# A nanobody against a Crinkler effector domain

The surface this nanobody covers is made of a short β-strand, a neighboring helix and nearby loops, with a mix of hydrophobic, polar and charged side chains. It belongs to the Crinkler effector protein N-terminal domain-containing protein of the fungus Rhizophagus irregularis.

Target sequence: MLGCFVVGKDKVFIIETDRIKTISQLRNSIKVYKKNVFKTFDANQITLWKVDIPVMKKLKINTDTNIAQNFGAVKLKEDFDTIEEYFGTNPTAKHIHVIVYLLLPDTTVSKSK

Starting nanobody: QVQLQESGGGLVQAGGSLRLSCAASGTIFSINIMGWYRQAPGKERELVASITSSGSTDYADSVKGRFTISRDNAKNTVYLQMNSLKPEDTAVYYCAVLNVIRDYDDPPKDYWGQGTQVTVSS

The predicted pose of the binder on its target:
Amino acid sequence: MLGCFVVGKDKVFIIETDRIKTISQLRNSIKVYKKNVFKTFDANQITLWKVDIPVMKKLKINTDTNIAQNFGAVKLKEDFDTIEEYFGTNPTAKHIHVIVYLLLPDTTVSKSK
Amino acid sequence: QVQLQESGGGLVQAGGSLRLSCAASGTIFSINIMGWYRQAPGKERELVASITSSGSTDYADSVKGRFTISRDNAKNTVYLQMNSLKPEDTAVYYCAVLNVIRDYDDPPKDYWGQGTQVTVSS
């Protein structure tokens, strides 16, 4: 099982890893499950990061948090990589393993072309 | 909330056909594994067929070549076409939703229909 958390939301959700295999499948499942959040974004606008953080620390994660510095987060490569390659077979129970970022429209993004 | 409504069961002669339907309500249909299980009296519930959201199927060996599972995501419905029925196919058939994703605070739960009786006479 993997604990997942979308930055800017307050709910942790669980992925049953015996029912999917690849990072591509993980991303698609998250997009569909959170379709009300993601309905205006393509799958490639969703960024996944590997972490290992107790669920009770989710309140320390917001849009301004540097998760790489604060939690040692590592970006997931999406191609044909497997979930097992990143997380093994026994991810720690009651932890967040995946942080999900949205590539939100910046109110000034027209300048960043 | 997930609700499953099965239909299409009944009495049929050996060699005959039936088509089971299961209408699901809820937003989880498009990402979940849908399945048909059966339970004969005095036996444990067994997987008959399953279908992933991408359309990949799996079948029990005892039904391969005779049964076909399909899904219509626009109607949130899964089907089981049962051909060349045998008396040993007699059972209560259950539709199931096998969750891939759940909220952390929810218990791990797969959802089941009430079942539909299939009786195959010799």
């Amino acid at each position: 099982m993997l604990g997942c958390f979308v930055v800017g939301k307050d709910k942790v959700f669980i992925i049953e890893t015996d029912r999917i295999k690849t990072i591509s499948q993980l991303r698609n499942s998250i997009k569909v499950y959170k379709k009300n959040v993601f309905k205006t974004f393509d799958a490639n606008q969703i960024t996944l990061w590997k972490v290992d953080i107790p669920v009770m620390k989710k309140l320390k994660i917001n849009t301004d948090t540097n998760i790489a510095q604060n939690f040692g987060a590592v970006k997931l490569k999406e191609d044909f990589d497997t979930i097992e390659e990143y997380f093994g077979t026994n991810p720690t129970a009651k932890h967040i393993h995946v942080i999900v970022y949205l590539l939100l429209p910046d109110t000034t993004v027209s300048k960043s072309k | 909330q997930v609700q499953l409504q099965e239909s299409g069961g009944g009495l049929v002669q050996a060699g005959g056909s039936l088509r089971l339907s299961c209408a699901a309500s809820g937003t989880i249909f498009s990402i979940n594994i849908m399945g048909w299980y059966r339970q004969a009296p005095g036996k444990e519930r067994e997987l008959v067929a399953s279908i992933t959201s991408s359309g990949s199927t799996d079948y029990a060996d005892s039904v391969k070549g005779r049964f076909t599972i399909s899904r219509d995501n626009a109607k949130n419905t899964v089907y089981l076409q049962m051909n060349s029925l045998k008396p040993e196919d007699t059972a209560v058939y259950y539709c199931a939703v096998l969750n891939v994703i759940r909220d952390y605070d929810d218990p791990p739960k797969d959802y089941w229909g009430q079942g539909t009786q299939v009786t195959v006479s010799s």

Numbering is sequential along each chain, with no antibody scheme applied. Every structure here is computed, and every binding outcome is judged from those models, not measured. Each mutant is made from, and compared with, the best design so far, called the reference.

## The CDR1 and CDR3 loops

The starting nanobody has no reliable modelled position on the target, so its residues have no known partners. Does I31T/I101L, which alters one isoleucine in CDR1 and another in CDR3, weaken binding?

Result: Yes, the prediction is that it does, and the start remains the reference. The mutant cannot be placed reliably either, so contacts offer no explanation.

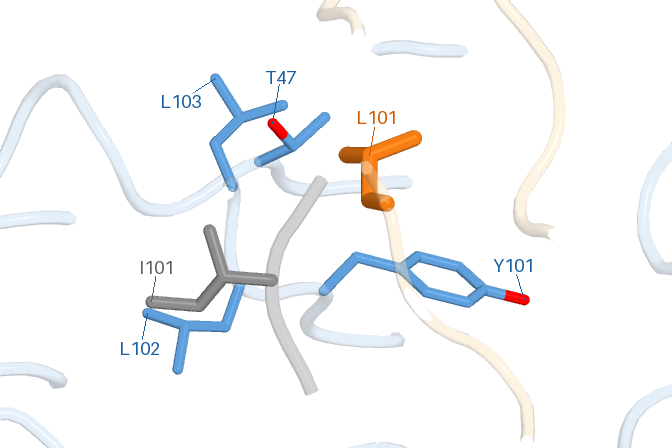
I101L near target Thr47, Tyr101, Leu102 and Leu103, with the old binder laid onto the new pose; in close-ups the old side chain is gray, the new one orange and target residues blue. Dashes in these pictures mark polar contacts in a single prediction; the text counts only contacts that most of the models share.

What's the binding verdict on I31A/L98Q/R102K, which trims CDR1, makes one CDR3 position polar and exchanges one positive side chain for another?

Result: Unfavorable, with weaker predicted binding. Again there is no dependable pose to interpret, and the mutations are dropped.

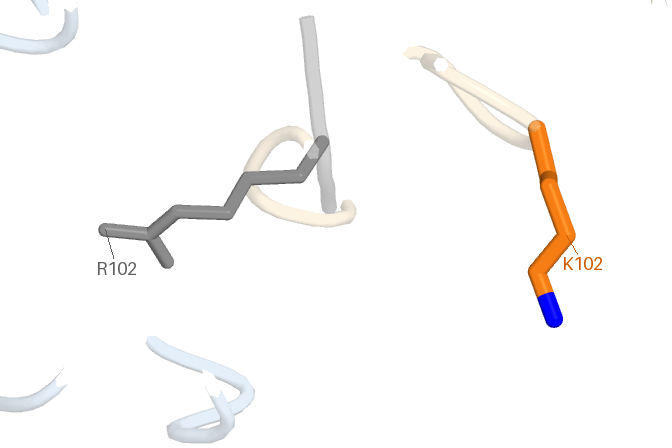
R102K, with the old binder laid onto the new pose and no target residue close enough to draw.

S30T/V100N adds a methyl group in CDR1 and an amide in CDR3, at positions with no assigned contacts. Does it cost us anything in binding?

Result: No, it gains predicted binding and becomes the reference. A pose emerges in which binder Thr30 grazes target Val32, while Asn100 lies against target Glu16 and forms a main-chain hydrogen bond with it. That bond may help align CDR3, though neither mutation can be credited alone.

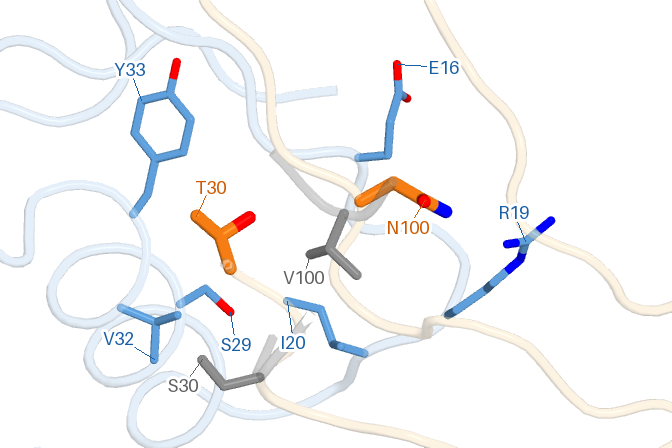
V100N and S30T with target Glu16, Arg19, Ile20, Ser29, Val32 and Tyr33.

## The helix face and the flanks of CDR3

Binder Ile101 rests against target Ile15, Ser29 and Tyr33, and binder Asp103 hydrogen-bonds to that tyrosine. Does I101W/D103W weaken binding?

Result: Yes, predicted binding falls sharply, and the reference stands. The pose becomes uncertain. Two indole rings may be too bulky here, and the aspartate's hydrogen-bonding carboxylate is gone.

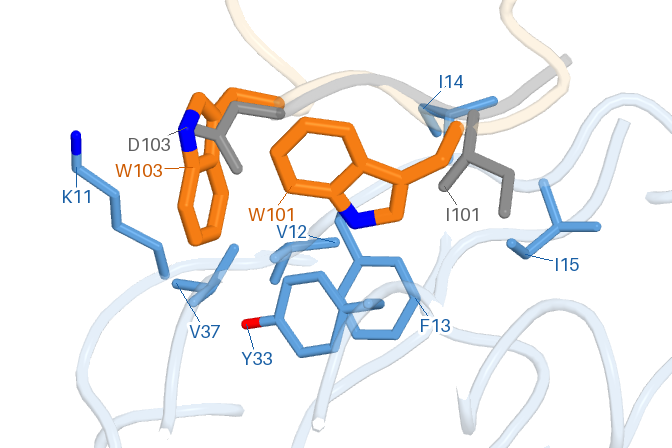
I101W and D103W with target Phe13, Ile14, Ile15 and Tyr33.

On the binder, Thr30 grazes target Val32, Asn99 hydrogen-bonds to target Ser29, and Pro108 has no lasting partner. What's the verdict on T30S/N99S/P108L?

Result: Unfavorable, with far weaker predicted binding and no trustworthy pose, so we discard it. Serine may not reach as asparagine does, or losing the proline may loosen CDR3.

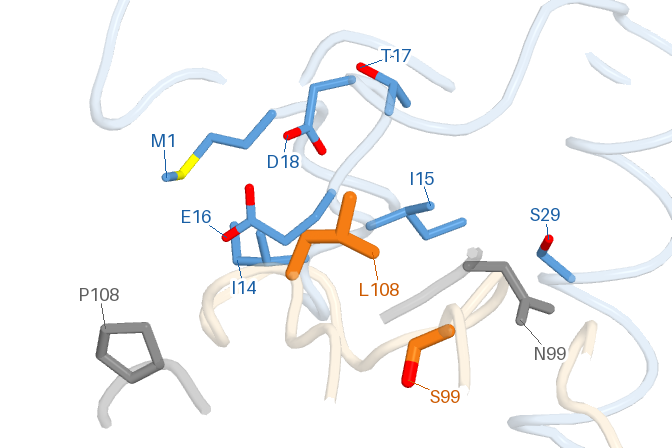
N99S and P108L, laid onto the earlier pose, with target Met1, Glu16, Asp18 and Ser29.

Neither Asn32 in CDR1 nor Tyr111 in CDR3 touches the target consistently. Does N32D/Y111K, which introduces two charges, cost us anything?

Result: Yes, much of the predicted binding is lost, along with the pose, and we keep the reference. Direct contacts don't explain this, though these residues might support the shape of the loops.

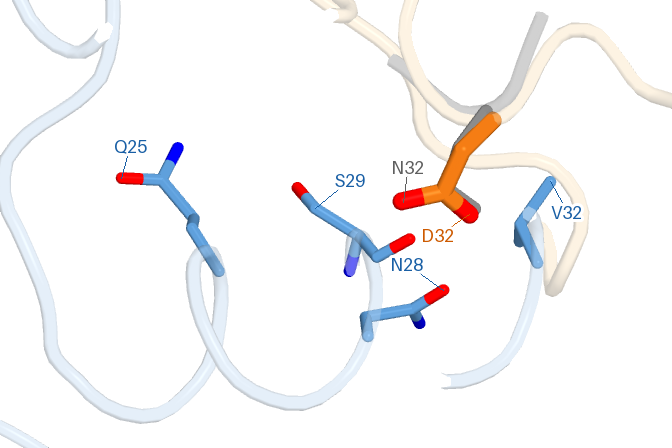
N32D, laid onto the earlier pose, with target Gln25, Asn28, Ser29 and Val32.

Binder Ile31 brushes target Val32. Target Arg19 lies against binder Leu98 and forms a salt bridge with binder Asp110. Does I31T/L98D/D110Y weaken binding?

Result: Yes, severely in the model, which no longer settles on a placement. The new aspartate apparently cannot make up for losing both of the arginine's partners, though the CDR1 change may contribute. Nothing is carried forward.

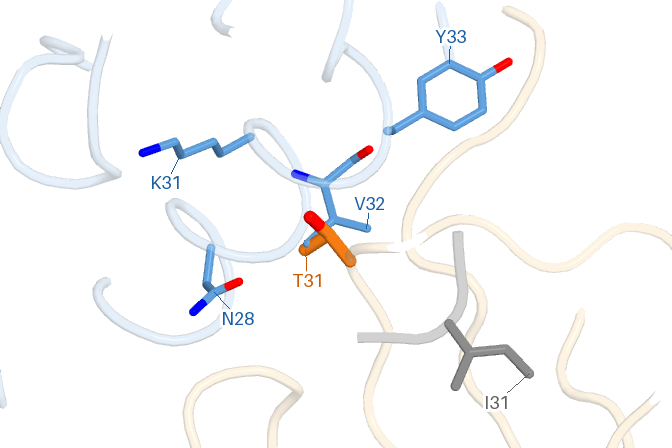
I31T, laid onto the earlier pose, with target Asn28, Lys31, Val32 and Tyr33.

## The middle of CDR3 and its neighbors

Binder Ser56, in CDR2, has no regular contact. Asn99 hydrogen-bonds to target Ser29, and Asn100 meets target Glu16 through packing and a main-chain bond. What's the verdict on S56N/N99P/N100V?

Result: Favorable, with stronger predicted binding, so this is the new reference. Asn56 just reaches target Gln25, and Pro99's backbone accepts a hydrogen bond from target Arg19. The restored Val100 keeps the Glu16 bond, which needs no particular side chain, and nestles against target Ile20. Proline may stiffen the loop in a useful shape, but the three mutations share the credit.

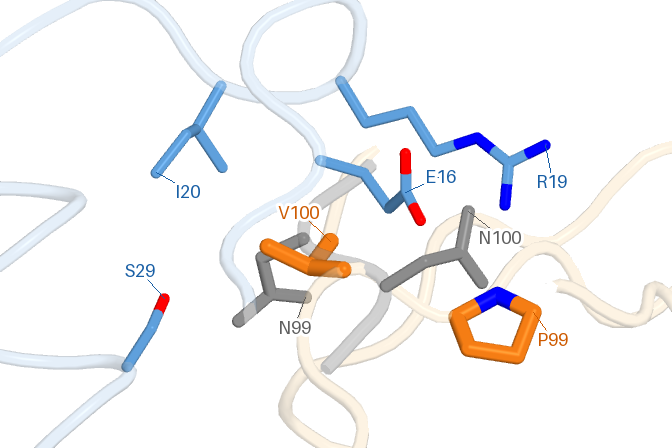
N100V and N99P with target Glu16, Arg19, Ile20 and Ser29.

Binder Ile28 leans on target Tyr33, while binder Ile101 now touches target Phe13, Ile15, Ser29 and Tyr33. Does I28T/I101V cost us anything?

Result: Yes, predicted binding drops, and both isoleucines stay. Thr28 has no lasting contact, and Val101 retains only Ile15 and Tyr33. Binder Ile31 picks up target Ser29, but that seems too little to replace the lost hydrophobic packing.

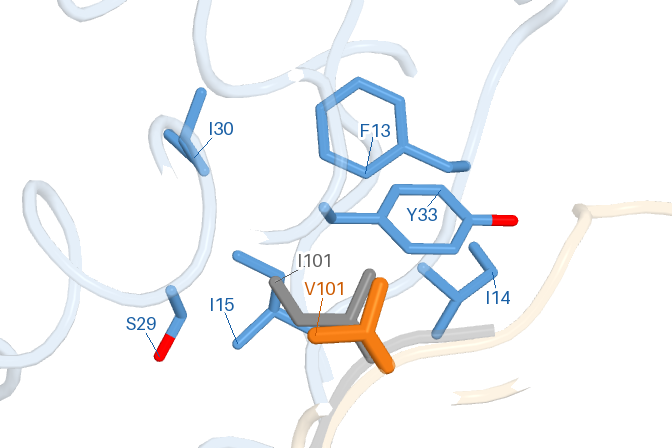
I101V with target Phe13, Ile15, Ser29, Ile30 and Tyr33.

## The target's strand and charged loop

Binder Arg102 lies along target Ile14, pairs backbones with it and forms a salt bridge with target Glu16. Binder Asp110 pairs with target Arg19. Does R102L/D110N weaken binding?

Result: Yes, the computed loss is large and the pose is no longer credible. Both salt bridges lose their binder-side charge, a likely cause. The reference is unchanged.

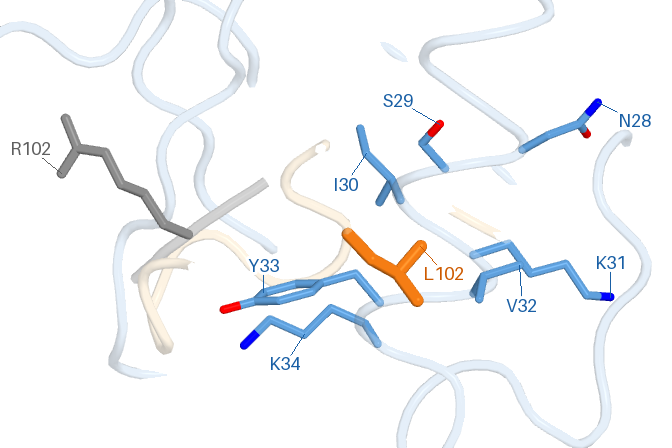
R102L, laid onto the earlier pose, with target Ser29, Val32, Tyr33 and Lys34.

What's the verdict on T30M/R102S, which replaces the threonine grazing target Val32 and the arginine that engages target Ile14 and Glu16?

Result: Unfavorable, with much weaker predicted binding, so it is set aside. Met30 makes fuller contact with Val32, and Ser102 keeps the main-chain bond to Ile14, but the salt bridge and the packing on that isoleucine vanish. This suggests that backbone pairing cannot replace arginine's long, charged side chain.

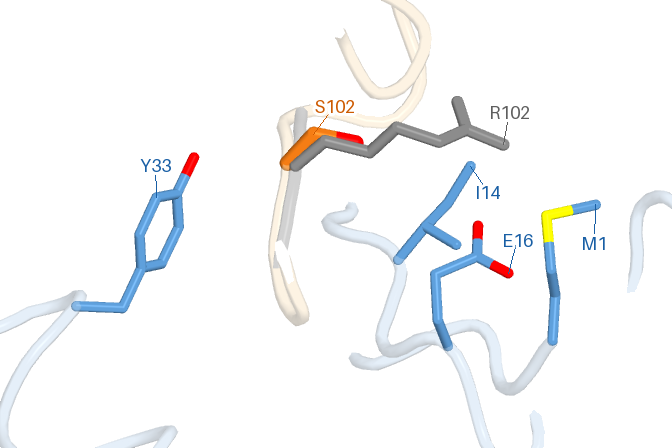
R102S with target Met1, Ile14, Glu16 and Tyr33.

Binder Val100 contacts target Glu16 and Ile20, Ile101 sits between the target's strand and helix, and Asp110 pairs with target Arg19. Does V100L/I101L/D110N cost us anything?

Result: Yes, a great deal of predicted binding, and the mutant is dropped. Its placement is unreliable. Leucine branches farther from the backbone than valine or isoleucine and may fit poorly, but the lost charge could be responsible instead.

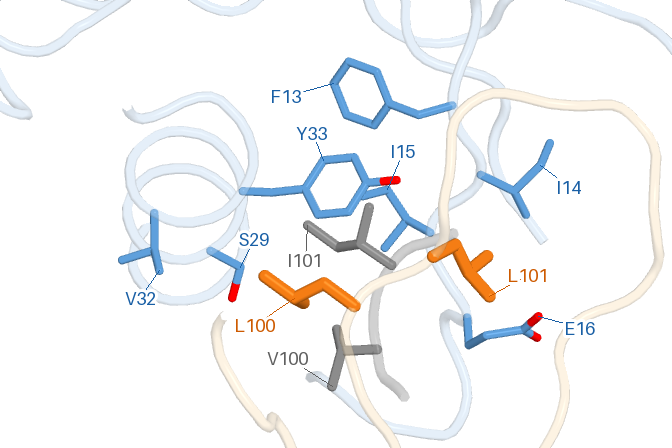
I101L and V100L, laid onto the earlier pose, with target Phe13, Ile15, Glu16 and Tyr33.

Binder Leu98 lies against target Arg19, and Val100 against target Ile20 while bonding to Glu16's backbone. Does L98D/V100H weaken binding?

Result: Yes, markedly in the prediction, with no convincing pose, so the reference holds. Aspartate might seem a natural partner for arginine, but position 98 may instead need to cover its hydrocarbon stem. Histidine may also crowd position 100.

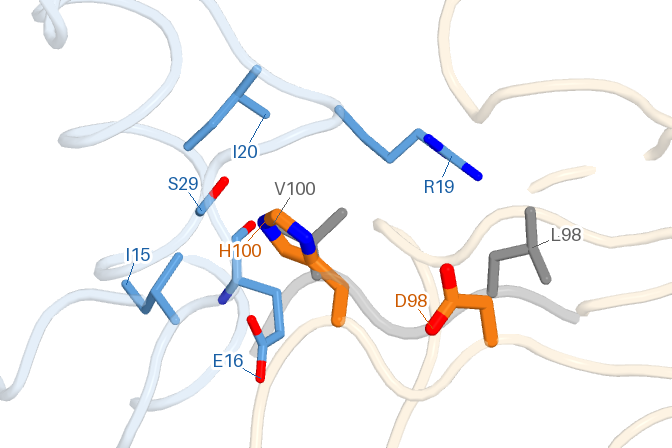
V100H and L98D with target Ile15, Glu16, Arg19, Ile20 and Ser29.

## CDR1 and CDR3 around Arg19 and Tyr33 of the target

In CDR1, Thr30 grazes target Val32 and Ile33 rests against target Arg19. What's the verdict on T30S/I33V, which removes one methyl group from each?

Result: Favorable, with stronger predicted binding, and it takes over as the reference. Both contacts persist. Elsewhere, binder Ser54 gains a hydrogen bond to target Gln25, and Ile101 reaches target Ile30. Perhaps the smaller side chains let the nanobody sit closer to the helix.

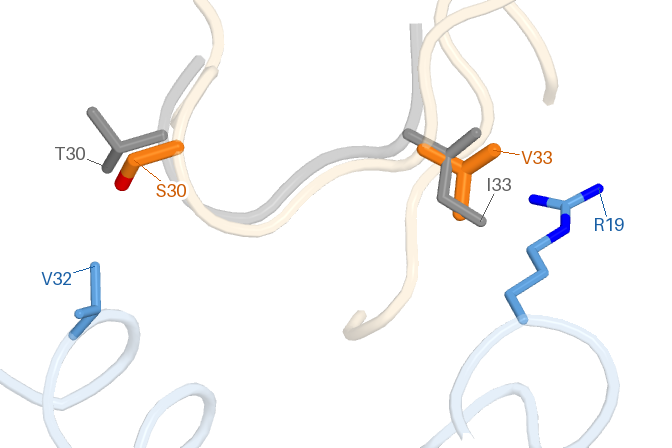
I33V and T30S with target Arg19 and Val32.

Binder Val33 touches target Arg19, and Pro99 hydrogen-bonds to it through the backbone. Does V33I/P99N, a return to the starting residues, cost us anything?

Result: Yes, predicted binding drops steeply and the pose becomes doubtful, so we keep valine and proline. Ile33 has already worked alongside Pro99, which points toward the lost proline, though this mutant does not isolate it.

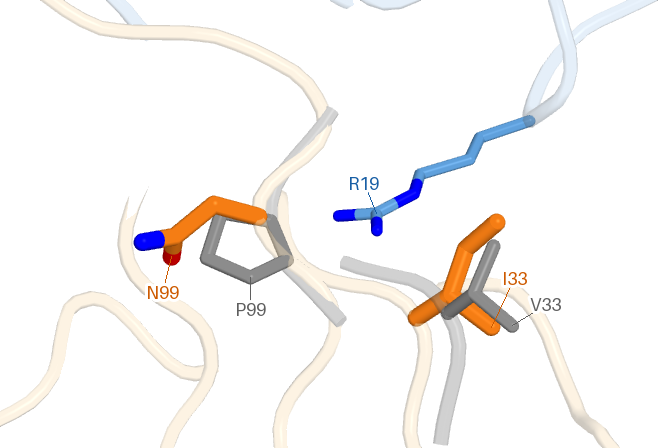
P99N and V33I with target Arg19.

Binder Ile28 contacts target Tyr33, and Arg102 holds target Ile14 and Glu16. Does I28L/R102I weaken binding?

Result: Yes, greatly in the model, and the mutant is rejected. No pose can be trusted. Isoleucine offers hydrophobic surface but cannot form the salt bridge, a plausible cause alongside the reshaped residue 28.

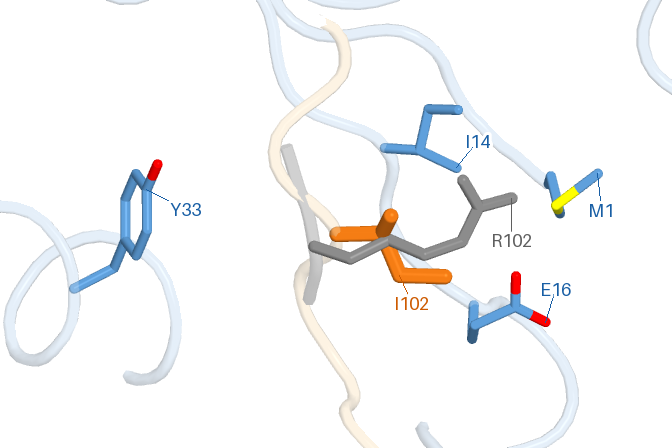
R102I with target Met1, Ile14, Glu16 and Tyr33.

What's the verdict on L98V/R102S, which shortens both the leucine beside target Arg19 and the arginine paired with target Glu16?

Result: Unfavorable, with far weaker predicted binding and no firm placement, so the reference stays. Ser102 has now fared badly with two different companion mutations, strengthening the inference that the arginine matters.

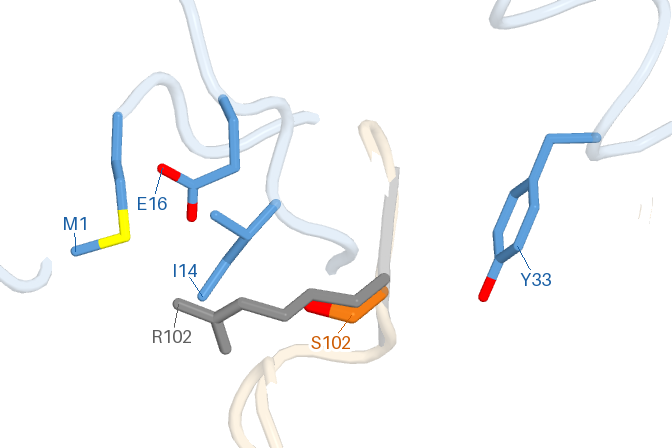
R102S with target Met1, Ile14, Glu16 and Tyr33.

Binder Ile31 lies against target Val32 and Tyr33, Ile101 fills the space between strand and helix, and Asp103 hydrogen-bonds to target Tyr33 through both backbone and side chain. Does I31W/I101F/D103V cost us anything?

Result: Yes, the predicted loss is heavy, the pose is unresolved, and none of it is kept. The aromatic rings may overfill the space around the tyrosine, and valine's side chain cannot hydrogen-bond.

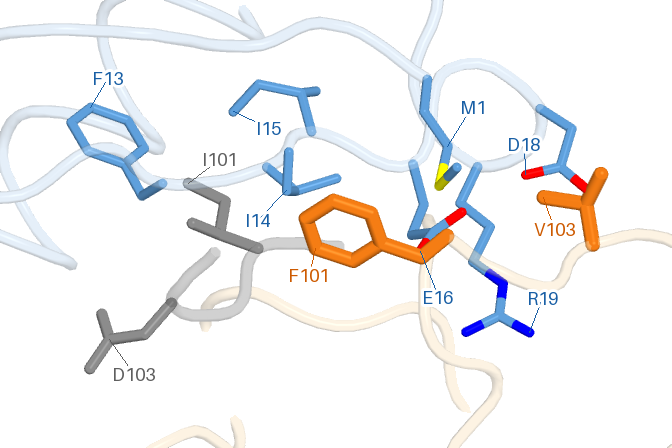
I101F and D103V, laid onto the earlier pose, with target Phe13, Ile14, Ile15 and Glu16.

Binder Pro99 bonds to target Arg19 through its backbone, and Pro108 only skims target Glu16. Does P99S/P108L weaken binding?

Result: Yes, by a wide predicted margin, and the reference stands. Ser99 keeps the hydrogen bond and Leu108 lies against both Glu16 and Arg19, so the contacts don't explain the loss. Removing two prolines may leave CDR3 too flexible.

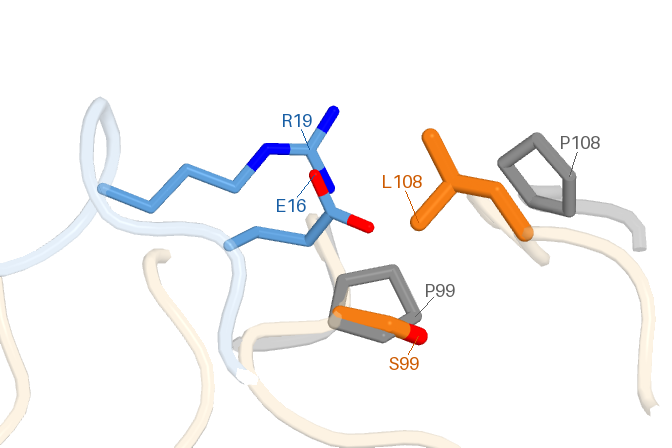
P99S and P108L with target Glu16 and Arg19.

## What this target wants

The best design overall is the T30S/I33V mutant. It differs from the start by I33V/S56N/N99P, since positions 30 and 100 have returned to their original residues. Its predicted binding is far better than the start's, although the modelled interface is only moderately certain.

Final nanobody: QVQLQESGGGLVQAGGSLRLSCAASGTIFSINVMGWYRQAPGKERELVASITSSGNTDYADSVKGRFTISRDNAKNTVYLQMNSLKPEDTAVYYCAVLPVIRDYDDPPKDYWGQGTQVTVSS

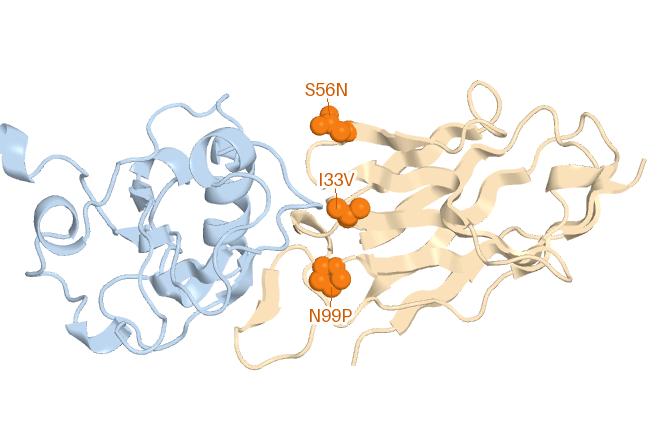
The whole final complex, with the target pale blue, the binder pale orange and side chains that differ from the start as orange spheres.

The predictions favor a CDR3 that runs along the target's strand, with binder Val100, Arg102 and Tyr104 making main-chain hydrogen bonds to target Glu16, Ile14 and Val12, respectively. Tyr104, never mutated, also covers target Val12, Ile14 and Val55. Between strand and helix they favor isoleucine at binder position 101, since every mutant with a smaller, larger or differently branched residue there does worse.

They also favor two salt bridges, binder Arg102 to target Glu16 and binder Asp110 to target Arg19, with the binder's nonpolar Val33, Leu98 and Pro99 gathered around that target arginine. On the helix, binder Ile28 and Ile31 supply hydrophobic contact with target Tyr33, Asp103 hydrogen-bonds to it, and Ser54 bonds to target Gln25.

The models argue against neutralizing either salt bridge, putting aromatic bulk at binder position 101, making position 98 polar, or removing the CDR3 prolines. Because every mutant combines mutations, each of these preferences remains an inference.